# Antibody loops against a LuxR-family regulator

The target is a LuxR-family transcriptional regulator from Paenibacillus larvae.

Target sequence: MYTTALFEKLSERETKLLCLLACGYNDKEIAHQLFISRRRVGEIISNLKQKLDVSTRVGLGIIAYHLHLIELQDMKRKSQMASENES

Starting antibody Fv, numbered sequentially along each chain: VH: EVQLVESGGGLVQPGGSLRLSCAASGFEIFFYFIHWVRQAPGKGLEWVGALFFGGRTLYNSNLKSRFTISRDTSKNTVYLQMNSLRAEDTAVYYCARLGDGDPPGANDYWGQGTLVTVSS VL: DIQMTQSPSSLSASVGDRVTITCRASESIDGKLSWYQQKPGKAPKLLIYNADSLESGVPSRFSGSGSGTDFTLTISSLQPEDFATYYCKQHLSFRITFGQGTKVEIK

Predicted complex (target, then binder):
Amino acid sequence: MYTTALFEKLSERETKLLCLLACGYNDKEIAHQLFISRRRVGEIISNLKQKLDVSTRVGLGIIAYHLHLIELQDMKRKSQMASENES
Amino acid sequence: EVQLVESGGGLVQPGGSLRLSCAASGFEIFFYFIHWVRQAPGKGLEWVGALFFGGRTLYNSNLKSRFTISRDTSKNTVYLQMNSLRAEDTAVYYCARLGDGDPPGANDYWGQGTLVTVSS
Amino acid sequence: DIQMTQSPSSLSASVGDRVTITCRASESIDGKLSWYQQKPGKAPKLLIYNADSLESGVPSRFSGSGSGTDFTLTISSLQPEDFATYYCKQHLSFRITFGQGTKVEIK
């Protein structure tokens, strides 16, 4: 399996969500950024786990890095304003 | 308000290099897909490549060895580095944030374009 | 890559005519098709997104239809300001691609 082929199986919304998740955004922040409900975020995460054959959010984060969707220097910079309820 | 402004175009000799800039305002480029699209004089639109949020890039297969897209999030700017330029690279280069209706009501934003002329 | 083929490459029509432009994708694109208008010296302007949804501020004489691989832009009553080149674009793939364009000239 090559990273370009796997990446191109993702929709734009799935890619955006996966990137935000990998950067440390919680579901509330993801929902806000993507203009969707938190329930919809949970549904997309579940579908991503199935599509990418991983069982955990940590696994999704590893896949995001493997697919070159994030850079380490960008992590956590966008989550510093996260709600304390979600940290 | 969302704006994109390209700069850095000009006249360059074949084999030369040029770096284009796309300065964004009204949004943070980190959160968006930014595309480069070019248009040769009298010709149609051709996708050059894109920078996806999180840093991943993709390129038009015919161009990928010569062109590199990068960003500087602290300057809210995307770059197109063009090397080994050829006459057929002569075009107006646009940067764009394409909404394509996702979410509903999302707008496209295009810059004004910057002209690159490759001529001896 | 997904190839987009527009037809015709150019056309001439009178004010008031119904104009139809077609776009064919080399594979099904799940309705992820946009139509653009471009006037000389200007950036492209989005008219239609997701095959049939009209962008805000675009006159209702513009409409889109189609699914799978075959898509159509229709101008129901051509106006003088509709002189432009029209492009289809697919966005199912992150490697977006444009049709070659259709130049519409007003007689």

All structures and binding outcomes here are computed predictions, and none is a measurement.

## The VH loops and VL CDR3

Q: I need a binder at least as good as the starting design. Does one with VH F30->Y, F52->V and F53->W plus VL R95->Y clear that bar?

A: No, it is predicted to fall short. Neither design can be placed reliably on the target, so contacts cannot explain the difference. The start remains the working design.

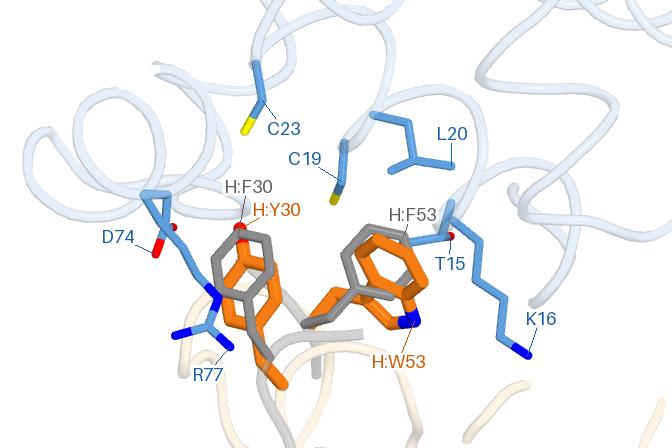
VH F53->W and F30->Y beside target K16, C19 and D74, with old side chains gray, new ones orange and target residues blue. These views use one predicted model apiece and draw its polar contacts as dashes; a bond that most other predictions lack is treated as absent in the text.

Q: Do VH G55->T, R56->K, D102->E and P103->L weaken or strengthen association with the target?

A: They greatly strengthen the predicted association, and a defined pose appears. In CDR2, VH T55 and K56 both form backbone hydrogen bonds with target H68. VH T55 also touches and hydrogen-bonds to target E71, while VH K56 lies against target F7, H68 and L69, a surface suited to lysine's long hydrocarbon stem.

In CDR3, VH E102 forms a salt bridge and a backbone hydrogen bond with target R13, whereas VH L103 only grazes the target. The credit cannot be divided, and all four mutations enter the working design.

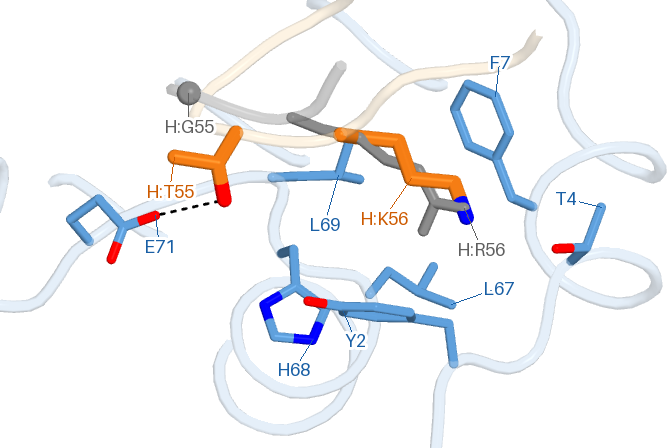
VH R56->K and G55->T with target F7, H68, L69 and E71.

Q: How do VH F52->Y, F53->V, G54->F and L103->G affect affinity?

A: Predicted affinity drops sharply, and the pose becomes uncertain. In the working design, VH F52 rests on target F7, VH F53 covers target T15, K16, C19 and L69, and VH G54 pairs its backbone with target L69. A side chain at VH 54 may obstruct that close approach, though the other mutations could also be responsible.

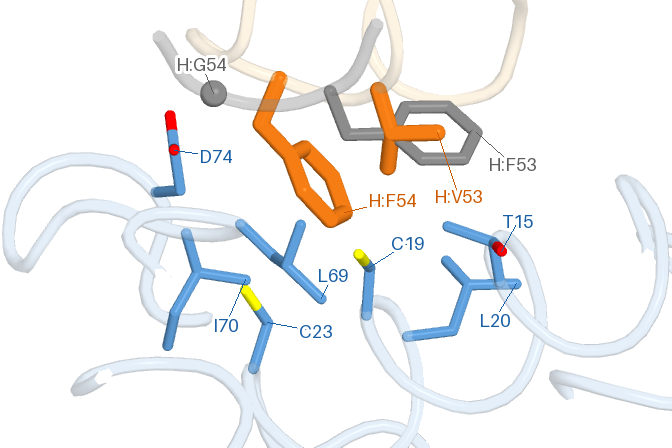
VH G54->F and F53->V with target T15, C19 and L69.

Q: I only have budget for variants that improve binding. Does VH F52->N, F53->Y, T55->S and D100->K qualify?

A: It doesn't; predicted binding goes far down, with no dependable pose. VH 52 and 53 become more polar where they met largely nonpolar surface, and VH 55 loses a methyl group beside target E71. VH D100 sat near the like-charged target E12 but also formed a salt bridge with target K16, so reversing its charge may trade one repulsion for another.

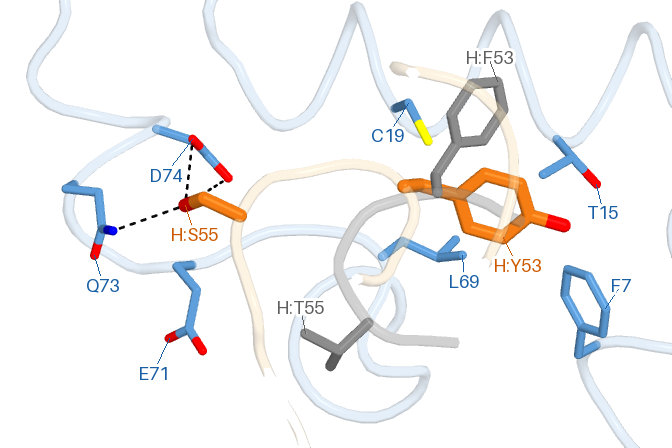
VH F53->Y and T55->S with target C19, L69 and E71.

Q: Is a design with VH F53->T and D100->Y plus VL F94->I and R95->I at least as good as the working design?

A: No, it falls short in the prediction. VH T53 keeps only target C19 from the patch phenylalanine covered, and VL I95 touches target E8 without arginine's salt bridge. VL I94 retains most of its predecessor's contacts. VH Y100 spreads over target E12, R13, K16 and L34, replacing the salt bridge to K16 with a hydrogen bond. The added contacts apparently fail to repay the lost packing and charge pairs.

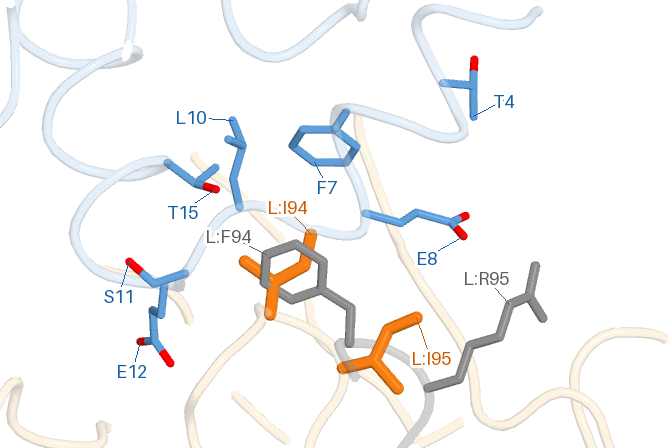
VL F94->I and R95->I with target F7, E8 and E12.

Q: Do VH F53->L and VL I96->L strengthen the association or weaken it?

A: They strengthen it greatly in the model. VH L53 keeps target T15, K16 and C19 but releases L69. Elsewhere, framework residue VH R71 gains a salt bridge with target E71, VH T55 loses its hydrogen bond to that glutamate, and VH F30 leaves target C19 and C23.

VL 96 makes no lasting target contact before or after. That points toward VH L53, perhaps because leucine fits this helical surface better than a rigid ring, but an indirect VL contribution remains possible. Both mutations join the working design.

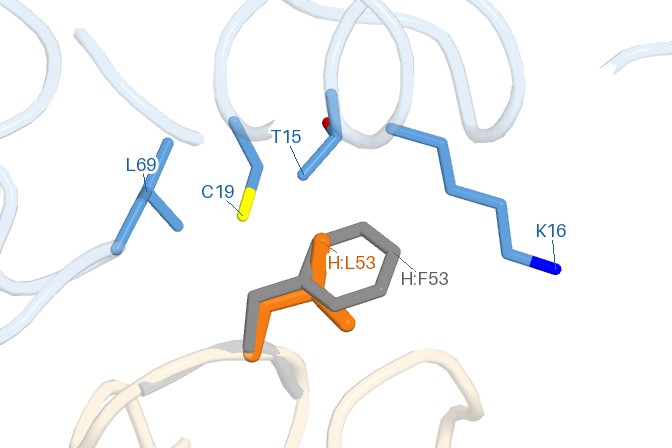
VH F53->L with target T15, K16, C19 and L69.

## Around target F7 and E8

Q: What is the effect of VH K56->M and VL R95->Y on affinity?

A: Predicted affinity decreases steeply, and the model cannot settle on a pose. Methionine could in principle mimic lysine's packing against target F7, H68 and L69, but tyrosine cannot replace the salt bridge from VL R95 to target E8. Both mutations remove a positive charge, and either might be costly.

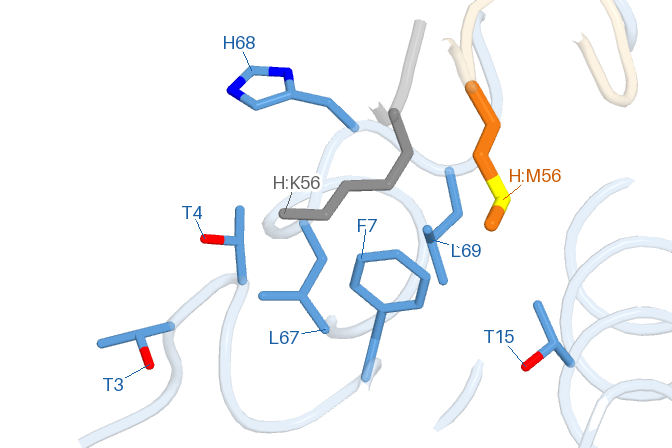
VH K56->M with target F7, H68 and L69.

Q: Does VH L58->S with VL F94->W earn a place in a budget reserved for better binders?

A: It doesn't; computed binding falls a long way. VH L58 packed against target F7 and E8, whereas serine makes no persistent contact. VL F94 lay across target F7, E8, L10, S11 and E12; tryptophan packs against only F7 and E12, while hydrogen-bonding to E8 and L10. The salt bridges from VH R71 and VL R95 also disappear. New hydrogen bonds seem a poor exchange for this packing and charge pairing.

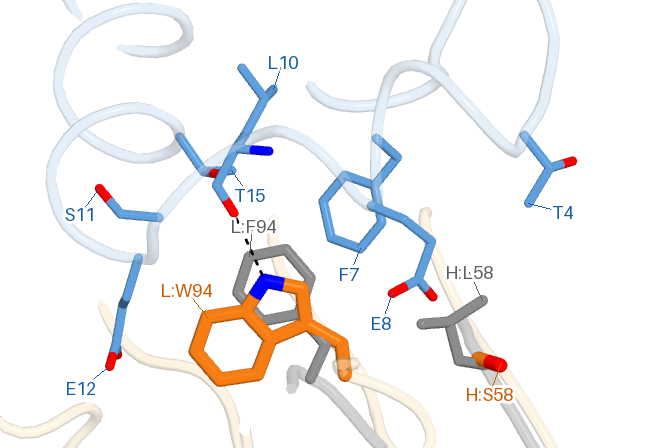
VL F94->W and VH L58->S with target F7, E8, L10 and E12.

Q: Does a design with VH F30->N, K56->T and L103->M plus VL F94->Y meet the standard of the working design?

A: No, it is predicted to fall far below it, without a trustworthy pose. The mutations disturb VH F30 on target D74, VH L103 on target F35, and both VH K56 and VL F94 on target F7. Threonine may be too short to reproduce lysine's packing, but no single cause is isolated.

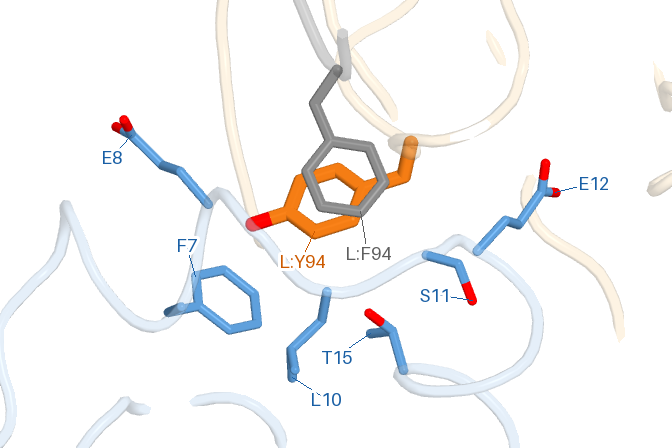
VL F94->Y with target F7, E8, L10 and E12.

Q: Is the association weaker or stronger with VH K56->Y and E102->R?

A: It is predicted to be much weaker, and no clear pose emerges. VH E102 paired with target R13, so arginine would put like charges together. Tyrosine also replaces a flexible, charged chain with a bulky ring beside target F7 and H68. Either change could unsettle the complex.

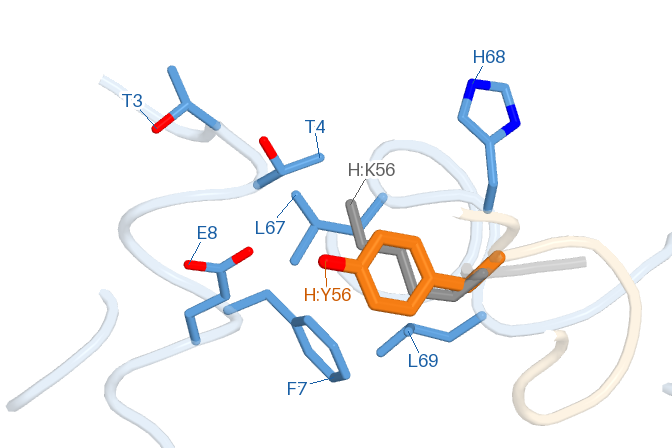
VH K56->Y with target F7, H68 and L69.

Q: Evaluate the effect of VH F31->Y, F52->M, K56->T and P104->V on affinity.

A: Modelled affinity decreases greatly, and the placement is unreliable. The original residues all meet hydrophobic side chains: VH F31 touches target L20, VH F52 and K56 touch target F7, and VH P104 touches target F35. Reshaping these contacts, and removing proline's restraint on CDR3, plausibly spoils the fit.

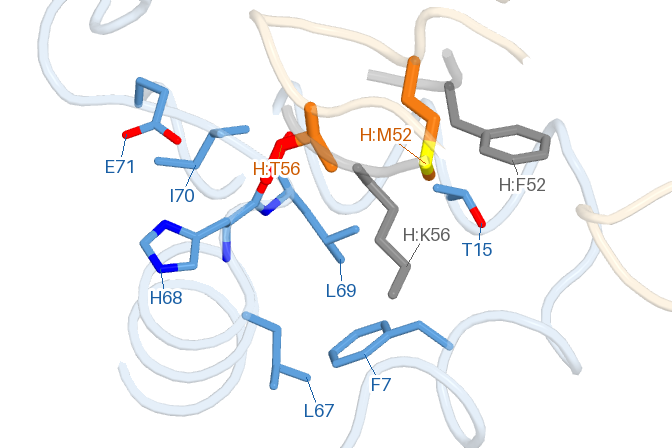
VH K56->T and F52->M with target F7, H68 and L69.

Q: If only improved binders are worth making, does VH T55->E with VL F94->R qualify?

A: It doesn't; expected binding drops heavily. VH E55 preserves the backbone bond to target H68 and the contact with target E71, although it brings two acids together. VL R94 keeps only target F7 from phenylalanine's broad footprint. Despite the nearby target E8 and E12, it forms no salt bridge, suggesting that coverage matters more than positive charge at this position.

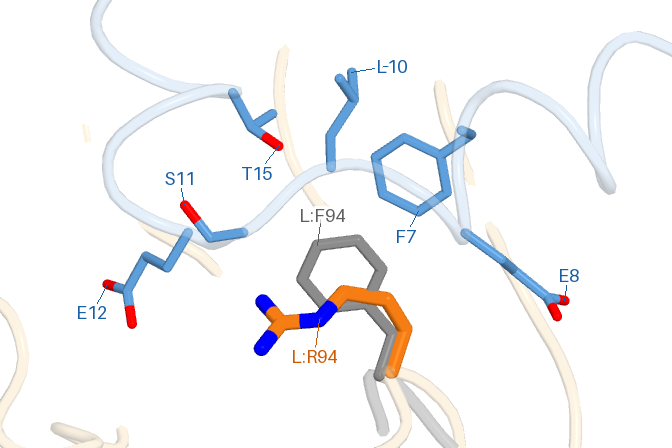
VL F94->R with target F7, E8 and E12.

## The target's E12–C19 helix and neighboring loops

Q: I need to match or beat the working design. Do VH F33->Y and L103->F manage that?

A: No, the prediction puts them well short. VH Y33 keeps target E12 but loses T15, and VH F103 touches target R13 instead of F35. VH P104 also leaves target F35, while VL F94 loses target L10 and S11. The larger side chains may shift neighboring loops out of position.

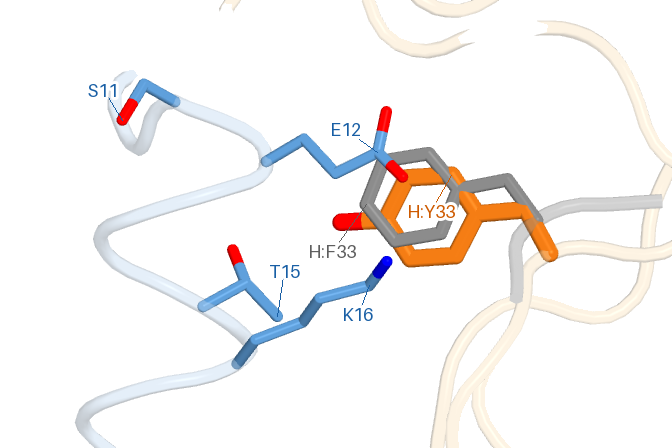
VH F33->Y with target E12 and T15.

Q: Do VH L53->D and T55->G loosen or tighten the association?

A: They loosen it greatly in the model, leaving no credible pose. Aspartate puts a charge where leucine packed against target T15, K16 and C19, and the nearby lysine does not appear to compensate. Glycine removes the side chain that met target E71 and may make the backbone paired with target H68 too flexible.

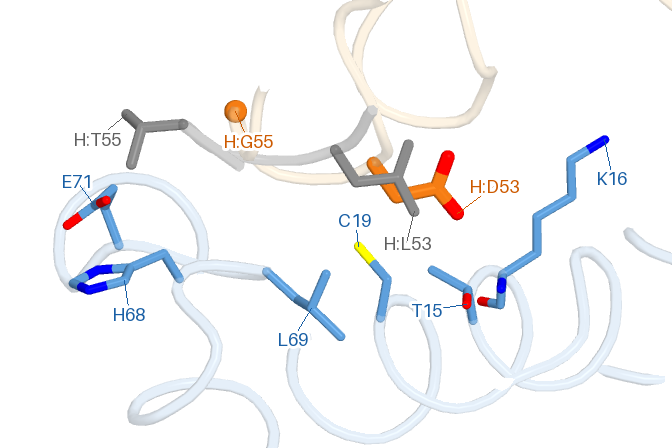
VH L53->D and T55->G with target T15, K16, C19 and H68.

Q: What happens to affinity with VH K56->H, D100->S and E102->D plus VL F94->Y?

A: Predicted affinity decreases sharply, even though hydrogen bonds multiply. VH H56 bonds to the backbone of target L67 but loses L69. VH S100 replaces a like-charge encounter with a hydrogen bond to target E12. VH D102 bonds to target S11, E12 and R13 but lacks the salt bridge, perhaps because it is shorter. VL Y94 bonds to the target backbone while giving up packing on target S11 and E12.

Polar groups must shed water to bind, so these new bonds may be worth less than the contacts they replace.

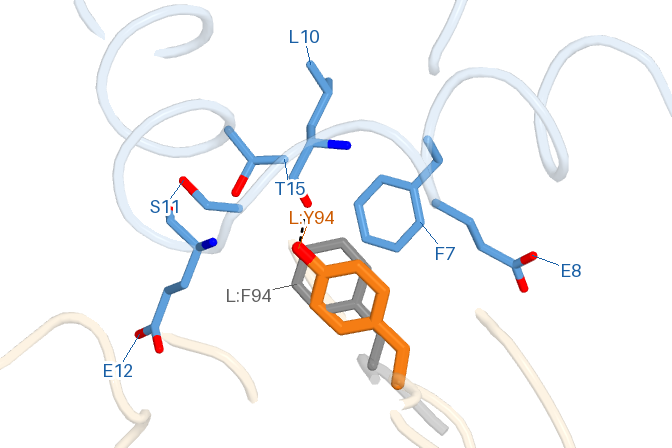
VL F94->Y with target F7, L10 and E12.

Q: My budget covers only gains in binding. Does VH F52->Y, G54->T, D100->Y and L103->I qualify?

A: It doesn't; predicted binding goes far down and the pose is unresolved. Removing the acid near target E12 does not rescue this combination, which also alters the contacts with target F7 and F35. As before, VH F52->Y accompanies the loss of VH G54 beside target L69, so their effects cannot be separated.

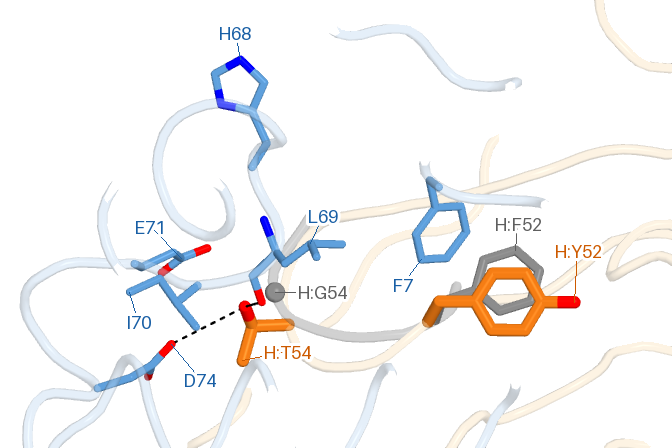
VH G54->T and F52->Y with target F7, H68 and L69.

## The rim of the interface and VH CDR2

Q: Does a design with VH F30->W and L103->K clear the bar set by the working design?

A: Yes, it roughly matches it in the prediction. VH W30 keeps target D74 and adds R77, and VH T73 gains a hydrogen bond to target Q73. VH K103 only brushes target R13, and both it and VH P104 are off target F35. These positions may be tolerant, or gains and losses may cancel. The working design stays unchanged.

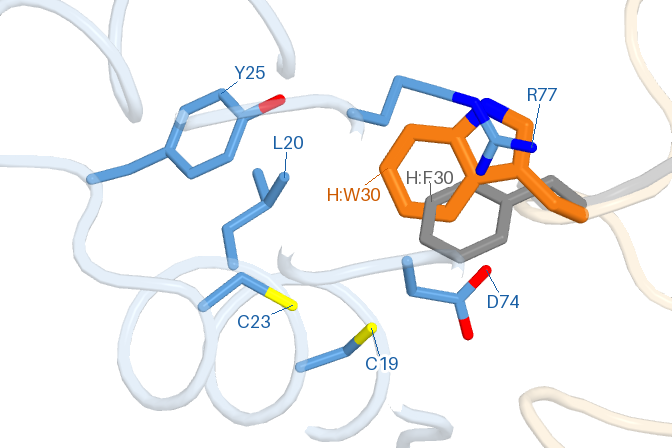
VH F30->W with target D74 and R77.

Q: Do VH T55->N and L58->K weaken or strengthen the association?

A: They weaken it greatly in the prediction, and no reliable pose remains. Lysine might seem suited to target E8, but VH L58 also packed against the ring of target F7, which probably favors a nonpolar partner. Asparagine meanwhile removes threonine's branched shape beside target H68 and E71. Either could contribute.

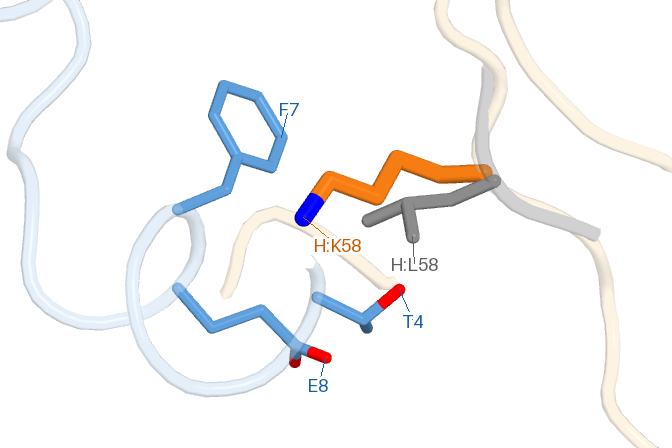
VH L58->K with target T4, F7 and E8, the variant overlaid on the earlier design's pose.

## What the target favors

The best design carries VH F53->L, G55->T, R56->K, D102->E and P103->L plus VL I96->L. It is predicted to bind far better than the start, with a confidently modelled interface.

Its sequence: VH: EVQLVESGGGLVQPGGSLRLSCAASGFEIFFYFIHWVRQAPGKGLEWVGALFLGTKTLYNSNLKSRFTISRDTSKNTVYLQMNSLRAEDTAVYYCARLGDGELPGANDYWGQGTLVTVSS VL: DIQMTQSPSSLSASVGDRVTITCRASESIDGKLSWYQQKPGKAPKLLIYNADSLESGVPSRFSGSGSGTDFTLTISSLQPEDFATYYCKQHLSFRLTFGQGTKVEIK

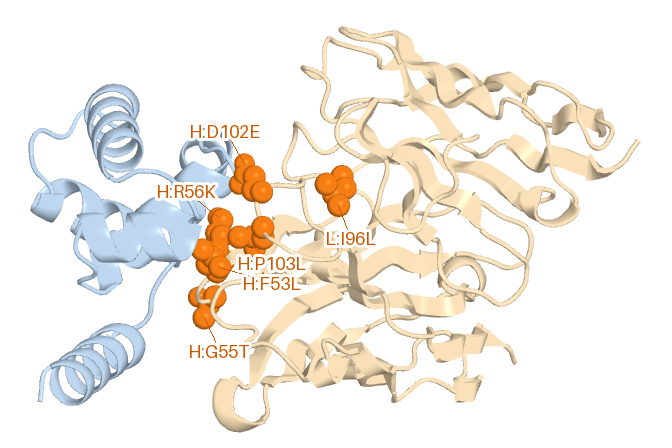
The whole final complex, with the target pale blue, the binder pale orange and side chains that differ from the start as orange spheres.

Every design changes several positions, so individual preferences are inferences. The predictions favor surrounding target F7 with aromatic VH F52 and VL F94, aliphatic VH L58 and the long chain of VH K56. Along the target's E12–L20 stretch they favor nonpolar contacts from VH F31, F33 and L53. The backbone pairing with target H68 and L69 is best served by glycine, threonine and lysine at VH 54–56.

They also favor three charge pairings: VH E102 with target R13, VL R95 with target E8, and VH R71 with target E71 and D74. VH 30 and 103 show some room for variation, although VH D100, for all its closeness to target E12, is never replaced in an improved design.

The predictions argue against adding a side chain at VH 54, making VH 53 or 58 polar, replacing the aromatic rings near target F7, and giving up packing or salt bridges for extra hydrogen bonds.